The target is an HPt domain-containing protein from Magnetospirillum.

Target sequence: MGDDILDRAYLTEMRQWVGDGVFATLMAQAHDNLPPVMAEMLNAWQHGDGAAFLDLAHRMKGAASSVGCRALSLAAHSFMRDPRPAETVSGAEIEALGELTRASLKALRELADQPQEMPVPARPQ

Starting nanobody, numbered sequentially along the chain: QVQLVESGGGLVQAEGSLRLSCLVSGDIRYIWYMGWYRQAPGKQREFVARIFVLGKTDYADSVRGRFTISKDNSKKTLYLQMGSLQPEDTAVYYCRLSSVEEYWGQGTQVTVSS

Co-folded model of the target and the binder:
Amino acid sequence: MGDDILDRAYLTEMRQWVGDGVFATLMAQAHDNLPPVMAEMLNAWQHGDGAAFLDLAHRMKGAASSVGCRALSLAAHSFMRDPRPAETVSGAEIEALGELTRASLKALRELADQPQEMPVPARPQ
Amino acid sequence: QVQLVESGGGLVQAEGSLRLSCLVSGDIRYIWYMGWYRQAPGKQREFVARIFVLGKTDYADSVRGRFTISKDNSKKTLYLQMGSLQPEDTAVYYCRLSSVEEYWGQGTQVTVSS
């Protein structure tokens, strides 16, 4: 299993194509987009709403994958592959998902704050 | 700016009770859960209790049945009611708020004497 929190190869290639400014904007969009999904998943879990929880897991997987949050995408995907009633998801599992969301956003921020690595070819072939 | 300020710690006799409070100030996006952690001298910080936004609670085994976490949203305050206190509960108690960022208070000392 891939245990890396970020898909760094994907993110490195993205940064090379879009440049530092646009890359920082895309990473900032993750900070706007991921936390509401996490909050809604917590809501669905607390209400025992399994259908909503599964839909939100799907949304989290897609949103996380699009910004290279590999570990978070895989964790969200695990709920989709083996759907369970929401009441069987433990408080510890939900807390772990929340902690992974925060760790993923922290890692994206740290990556966006770094200068582009040298030597990085920026020219089209 | 987010601040968490704990209060209510002190010296208490074994089998006694104490209520900790944590006042939350500032703007916080997407609170996921709040909780209490503690650190005894020479030990690592350990989980005590947490409460999720809609009221579900979770406790460390060592405090289940003796401690109760609760919150008052209108006062922006988290509570920990501690009963049947034992010397082993002696520690600095920290309030934590988990959201996009995590926030910690500076801690309040609880000392249980026998």

Every structure and binding outcome described here comes from prediction rather than measurement.

The first candidate changes binder Trp32 and Val53 to Leu. In CDR1, Trp32 rests against target Pro35, Met38, Leu42, Gly98, Thr101 and Arg102, while Val53 in CDR2 grazes target Gln46. Modeling suggests that the pair greatly loosens binding relative to the starting design, which remains the baseline. No reliable pose emerges, possibly because leucine cannot fill the space of the broad indole ring.

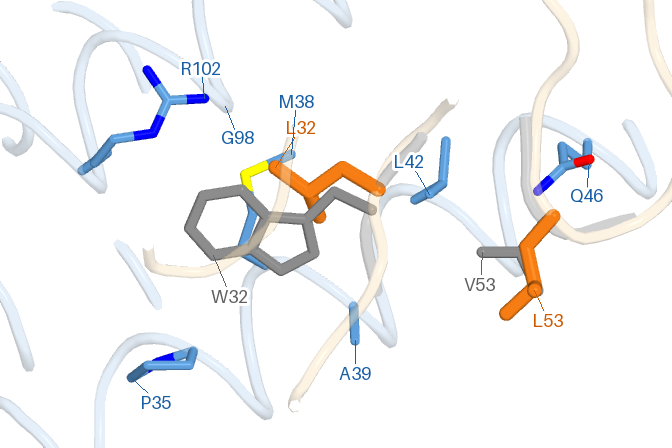
Trp32 and Val53 to Leu near target Met38, Leu42 and Gln46, with old side chains gray, new ones orange and target residues blue. In every panel, a dashed line is a polar contact in that particular model; only those that persist from model to model count as bonds in the text.

The second candidate changes Arg50 in CDR2 and Ser99 in CDR3 to Leu. Arg50 forms a salt bridge with target Glu95, and Ser99 brushes target Arg102. The pair is best thought of as neutral for predicted binding and is not kept. Leu50 still lies against Glu95, and binder Leu99 and Val100 gain backbone hydrogen bonds to Arg102, which may offset the lost bridge.

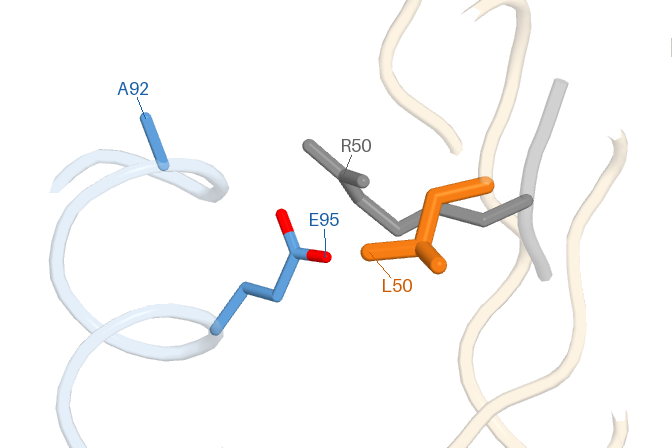
Arg50 to Leu, beside target Ala92 and Glu95.

Next come Tyr33 to Leu, Leu54 to Tyr and Val100 to Phe, one in each binding loop. Tyr33 contacts target Glu95 and hydrogen-bonds to Glu99, Leu54 meets target Asn43 and Gln46, and Val100 touches target Pro35. Swapping these in is expected to leave a far weaker binder. No convincing complex forms, perhaps because leucine lacks the ring and hydroxyl of Tyr33, though the bulkier replacements may also interfere.

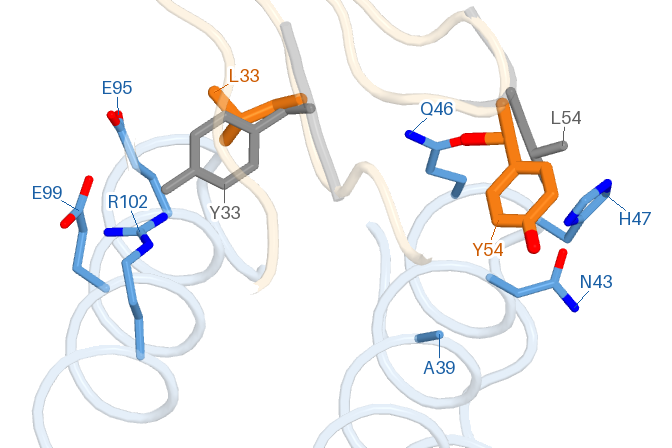
Leu54 to Tyr and Tyr33 to Leu, with target Asn43, Gln46, Glu95 and Glu99.

The fourth candidate changes Arg50 to Thr and Leu54 to Gly, replacing the side chains that meet target Glu95 and target Asn43 and Gln46, respectively. The modeled complex suggests tighter binding, and this becomes the baseline. Thr50 hydrogen-bonds to Glu95, Gly54 keeps a backbone bond to Gln46, and binder Lys56 gains a bond to the backbone of target Trp45. A short polar residue may let CDR2 settle more favorably, although neither edit is tested alone.

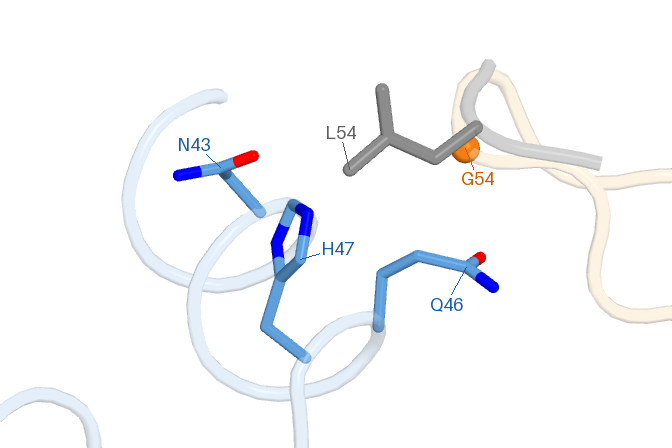
Leu54 to Gly, near target Asn43, Gln46 and His47.

On this baseline, Trp32 to Leu joins two CDR3 edits, Ser98 to Arg and Glu102 to Ser. Trp32 covers the patch around target Met38, Ser98 hydrogen-bonds to target Glu99 and Arg102, and Glu102 leans on that same arginine. The set amounts to a large downgrade in predicted binding. The nanobody cannot be placed reliably, plausibly because it loses the indole and brings a positive charge near target Arg102.

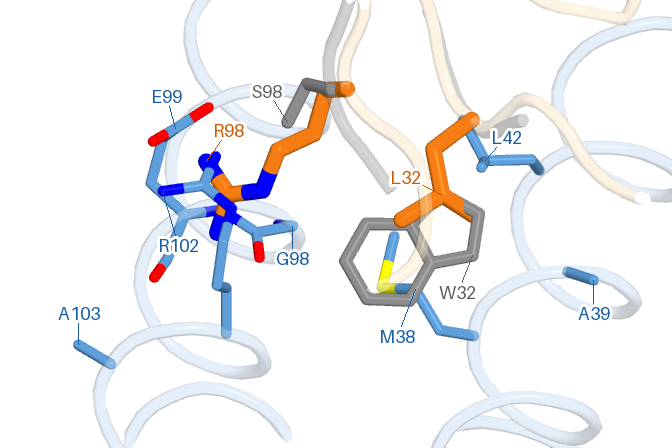
Trp32 to Leu and Ser98 to Arg, laid onto the earlier pose, with target Met38, Leu42, Glu99 and Arg102.

The sixth candidate pairs Trp32 to Tyr with Ser99 to Leu. Trp32 occupies the same largely nonpolar patch, and Ser99 has a backbone hydrogen bond to target Arg102. These swaps are predicted to leave a much weaker binder. With no dependable pose, the cause is uncertain, but the tolerance of Leu99 in the second candidate hints that a smaller aromatic ring cannot replace tryptophan.

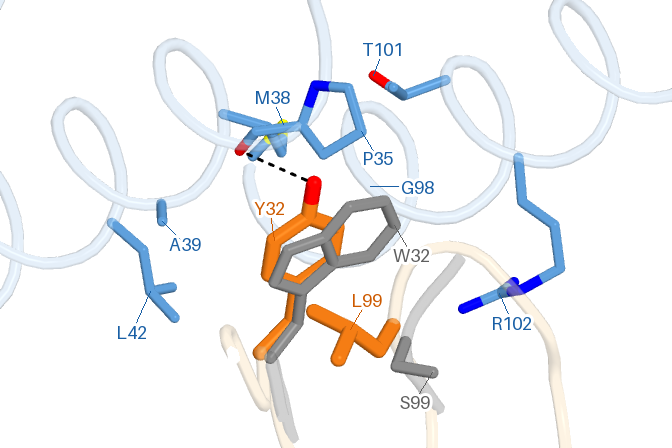
Trp32 to Tyr and Ser99 to Leu, with target Pro35, Met38, Leu42 and Arg102.

Within CDR2, the next edits are Thr50 to Arg and Lys56 to Gln. Thr50 hydrogen-bonds to target Glu95, while Lys56 lies along target Trp45 and Gln46 and bonds to both. The model suggests looser binding than the baseline. Arg50 touches Glu95 without recovering its salt bridge, and Gln56 retains only the packing against Trp45, so lost polar interactions are a likely cause.

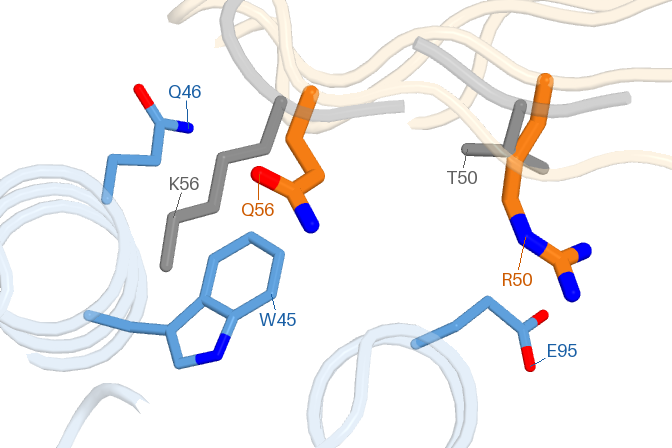
Lys56 to Gln and Thr50 to Arg, with target Trp45, Gln46 and Glu95.

The eighth candidate carries Tyr33 to Gln and Glu101 to Asp. Tyr33 lies over target Glu95, Gly98 and Glu99, hydrogen-bonding to both glutamate residues, and Glu101 in CDR3 forms a salt bridge with target Arg109. This is a steep downgrade in computed binding, with no trustworthy pose. Glutamine probably cannot reproduce the ring's packing, and aspartate keeps the charge but has less reach.

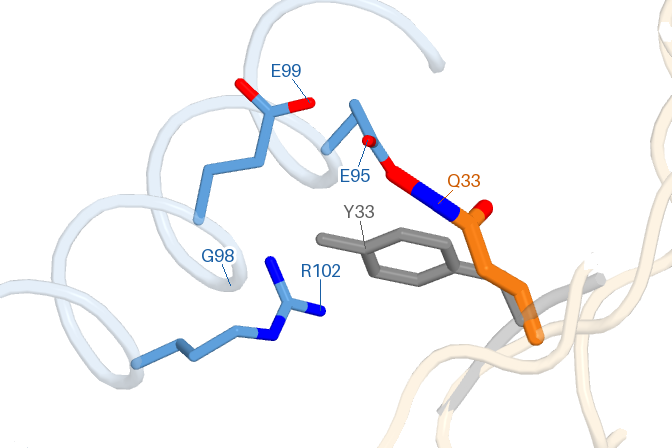
Tyr33 to Gln, beside target Glu95, Gly98 and Glu99.

Tyr30 to Lys is then combined with Ser98 to Tyr. Tyr30 in CDR1 sits against target Pro35 and Pro36, and Ser98 bonds to target Glu99 and Arg102. Introducing both is expected to weaken the binder greatly. The model finds no secure arrangement; tyrosine may be too large for position 98, and lysine may cover the prolines poorly.

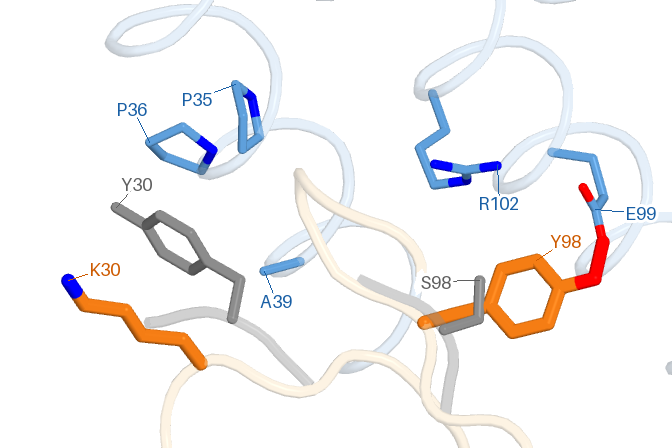
Ser98 to Tyr and Tyr30 to Lys, with target Pro35, Pro36, Glu99 and Arg102.

The tenth candidate makes Gly54 to Leu, Asp58 to His and Ser98 to Ala. Gly54 has a backbone bond to target Gln46, Asp58 in CDR2 skims target Gly91 and Ala92, and Ser98 bonds to target Glu99 and Arg102. The modeled complex indicates tighter binding, and all three edits enter the baseline. His58 settles against Gly91 and Ala92 and hydrogen-bonds to target Glu95, while Leu54 adds packing against Gln46. Ala98 gives up the serine's bonds, but binder Glu102 gains a salt bridge to Arg102. Replacing an acid near Glu95 with a hydrogen-bond partner plausibly helps, though its share cannot be separated.

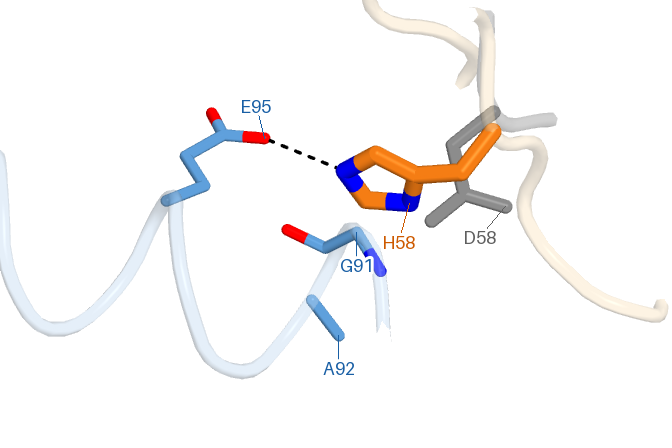
Asp58 to His, beside target Gly91, Ala92 and Glu95.

The following candidate has Phe52 to Met, Leu54 to Ser and Ser99 to Asn. Phe52 in CDR2 nestles among target Leu42, Trp45, Gln46, Gly91 and Ile94, Leu54 contacts Gln46, and Ser99 lightly meets target Arg102. Together they count as a large predicted downgrade. Met52 loses Leu42 and Ile94, while Ser54 adds a hydrogen bond to Gln46 and Asn99 a backbone bond to Arg102. The polar gains apparently cannot repay the lost hydrophobic packing.

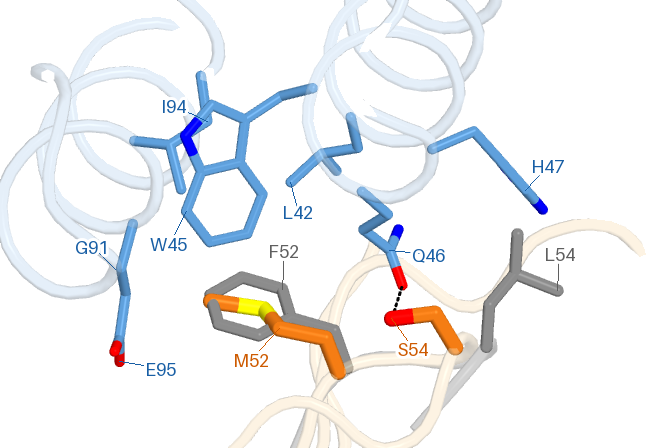
Phe52 to Met and Leu54 to Ser, with target Leu42, Trp45, Gln46 and Ile94.

The twelfth candidate changes Thr50 to Ser and Ser99 to Leu. Thr50 both touches and hydrogen-bonds to target Glu95, whereas Ser99 hardly reaches target Arg102. Swapping in the pair is predicted to leave a far weaker binder, without a reliable pose. Threonine's methyl group may matter, but the contacts do not explain so large a loss.

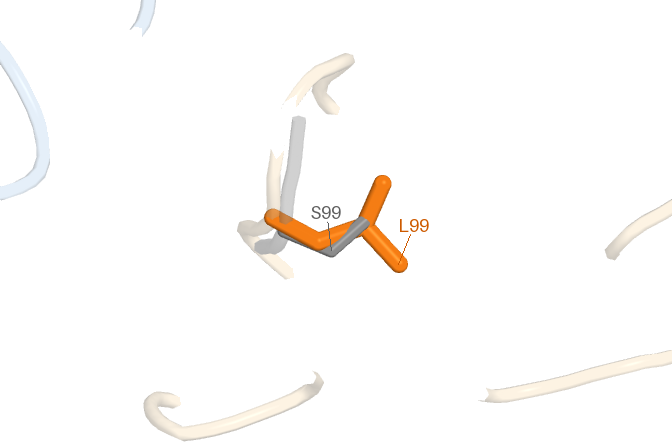
Ser99 to Leu, with no target residue close enough to be drawn.

His58 to Thr and Glu102 to Tyr follow. His58 engages target Gly91, Ala92 and Glu95, and Glu102 pairs with target Arg102 while lying near the like charge of target Glu99. Modeling suggests much looser binding and yields no well-defined complex. Threonine may be too short to span the histidine's contacts, and tyrosine cannot maintain the salt bridge.

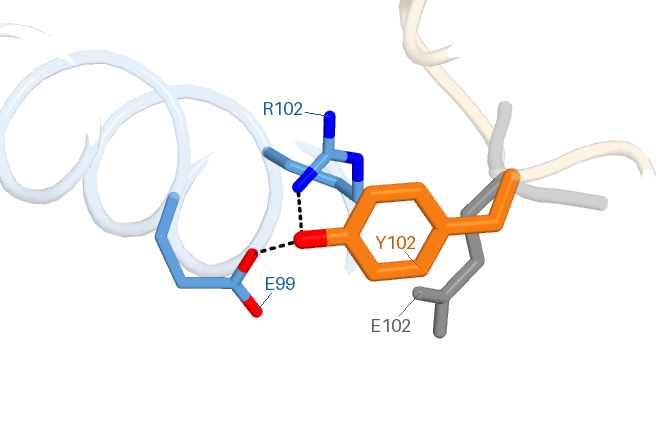
Glu102 to Tyr, beside target Glu99 and Arg102.

The fourteenth candidate alters CDR2 with Phe52 to Asn, Gly55 to His and Lys56 to Tyr. Phe52 covers the patch around target Leu42 and Ile94, Gly55 grazes target Gln46, and Lys56 bonds to the backbone of target Trp45. The result is a severe downgrade in expected binding. No credible pose remains, and a small polar residue on that hydrophobic patch is one likely contributor.

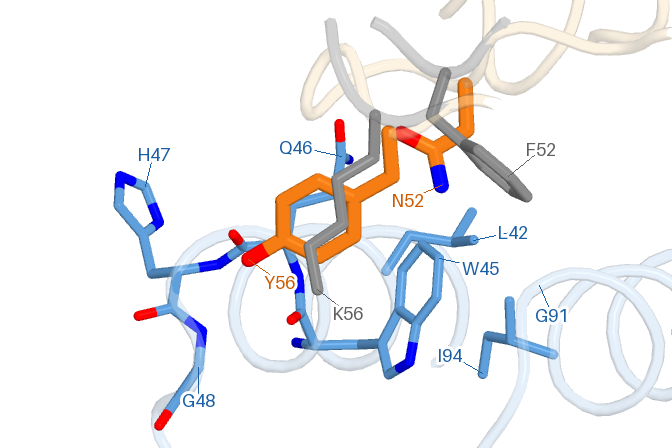
Phe52 to Asn and Lys56 to Tyr, laid onto the earlier pose, with target Leu42, Trp45, Gln46 and Ile94.

Another candidate combines Thr50 to Leu, Arg96 to His and Ala98 to Glu. Thr50 bonds to target Glu95, and Arg96 in CDR3 forms a salt bridge with target Glu99, which Ala98 just reaches. These replacements are predicted to give a much weaker binder. Its placement is uncertain, but removing a positive charge and adding a negative one probably suits this acidic stretch poorly.

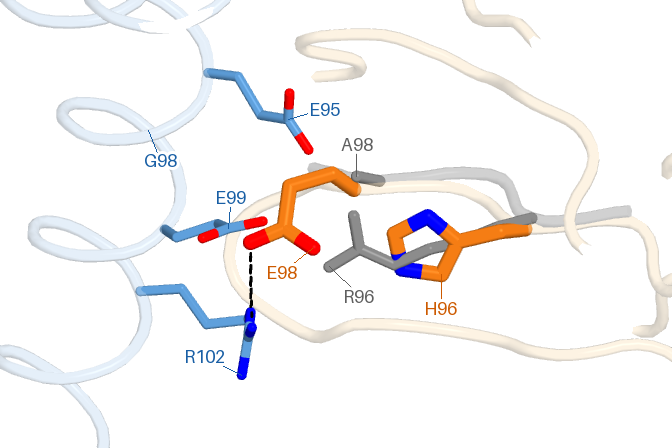
Ala98 to Glu and Arg96 to His, with target Glu95, Glu99 and Arg102.

The sixteenth candidate has Tyr33 to Lys, Leu54 to Ile and His58 to Phe. Tyr33 spans target Leu42, Glu95, Gly98 and Glu99, Leu54 holds target Gln46, and His58 bonds to Glu95. The modeled complex suggests far looser binding, in a different pose. Lys33 pairs with target Glu93, Ile54 moves to target Ala96, Glu99 and Leu100, and Phe58 touches target Ala92. Losing the tyrosine and histidine hydrogen bonds may release the original orientation.

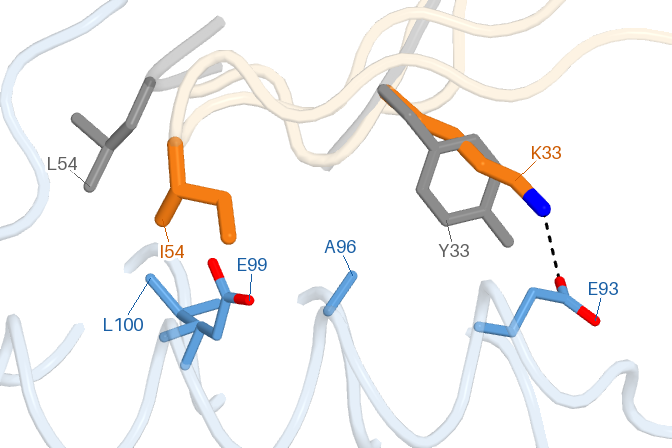
Tyr33 to Lys and Leu54 to Ile, with the old binder laid onto the new pose near target Glu93, Ala96, Glu99 and Leu100.

Ile31 to Ala is next paired with Val53 to Gln. Ile31 in CDR1 has no persistent target contact, and Val53 only brushes target Gln46. The pair can be regarded as an upgrade in predicted binding and is kept. Gln53 gains a backbone hydrogen bond to Gln46, which may steady CDR2. Ala31 also lacks a steady partner, so the contacts do not explain any contribution it makes.

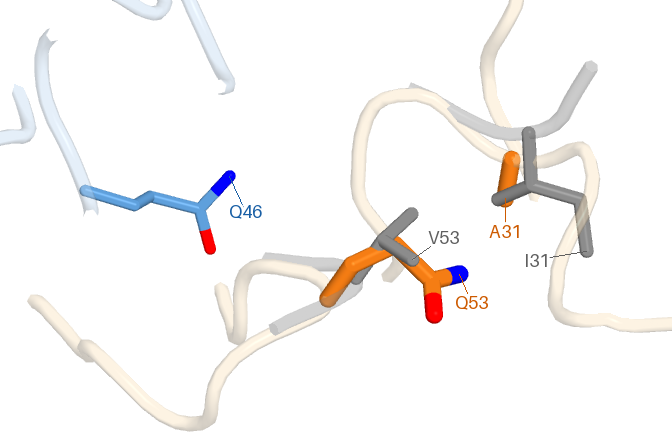
Val53 to Gln and Ile31 to Ala, with target Gln46.

This candidate is the best overall, with a confidently modeled interface and far better predicted binding than the start. It carries Ile31 to Ala, Arg50 to Thr, Val53 to Gln, Asp58 to His and Ser98 to Ala, position 54 having returned to leucine.

Final sequence: QVQLVESGGGLVQAEGSLRLSCLVSGDIRYAWYMGWYRQAPGKQREFVATIFQLGKTHYADSVRGRFTISKDNSKKTLYLQMGSLQPEDTAVYYCRLASVEEYWGQGTQVTVSS

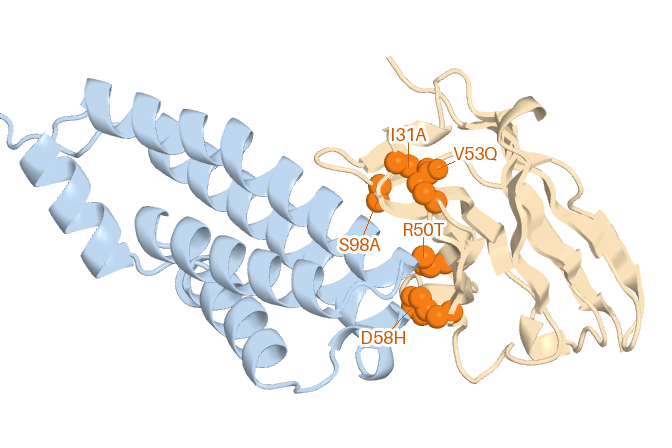
The whole final complex, with the target pale blue, the binder pale orange and side chains that differ from the start as orange spheres.

The predictions favor a binder built around three aromatic residues: Trp32 on the target's Pro35, Met38 and Leu42 patch, Phe52 among target Leu42, Trp45 and Ile94, and Tyr33 along target Glu95, Gly98 and Glu99. Every candidate replacing one of them fares far worse, though always alongside other edits. Around this core, the models favor hydrogen-bond donors for target Glu95, supplied by binder Thr50, His58 and framework Tyr37, and a positive Arg96 facing target Glu99. They also favor a CDR2 that holds target Gln46 through backbone bonds at positions 53 and 54, with binder Lys56 reaching the backbone of target Trp45. They argue against shrinking the core aromatics, placing bulky or charged residues at binder position 98, and trading hydrophobic packing for extra polar contacts.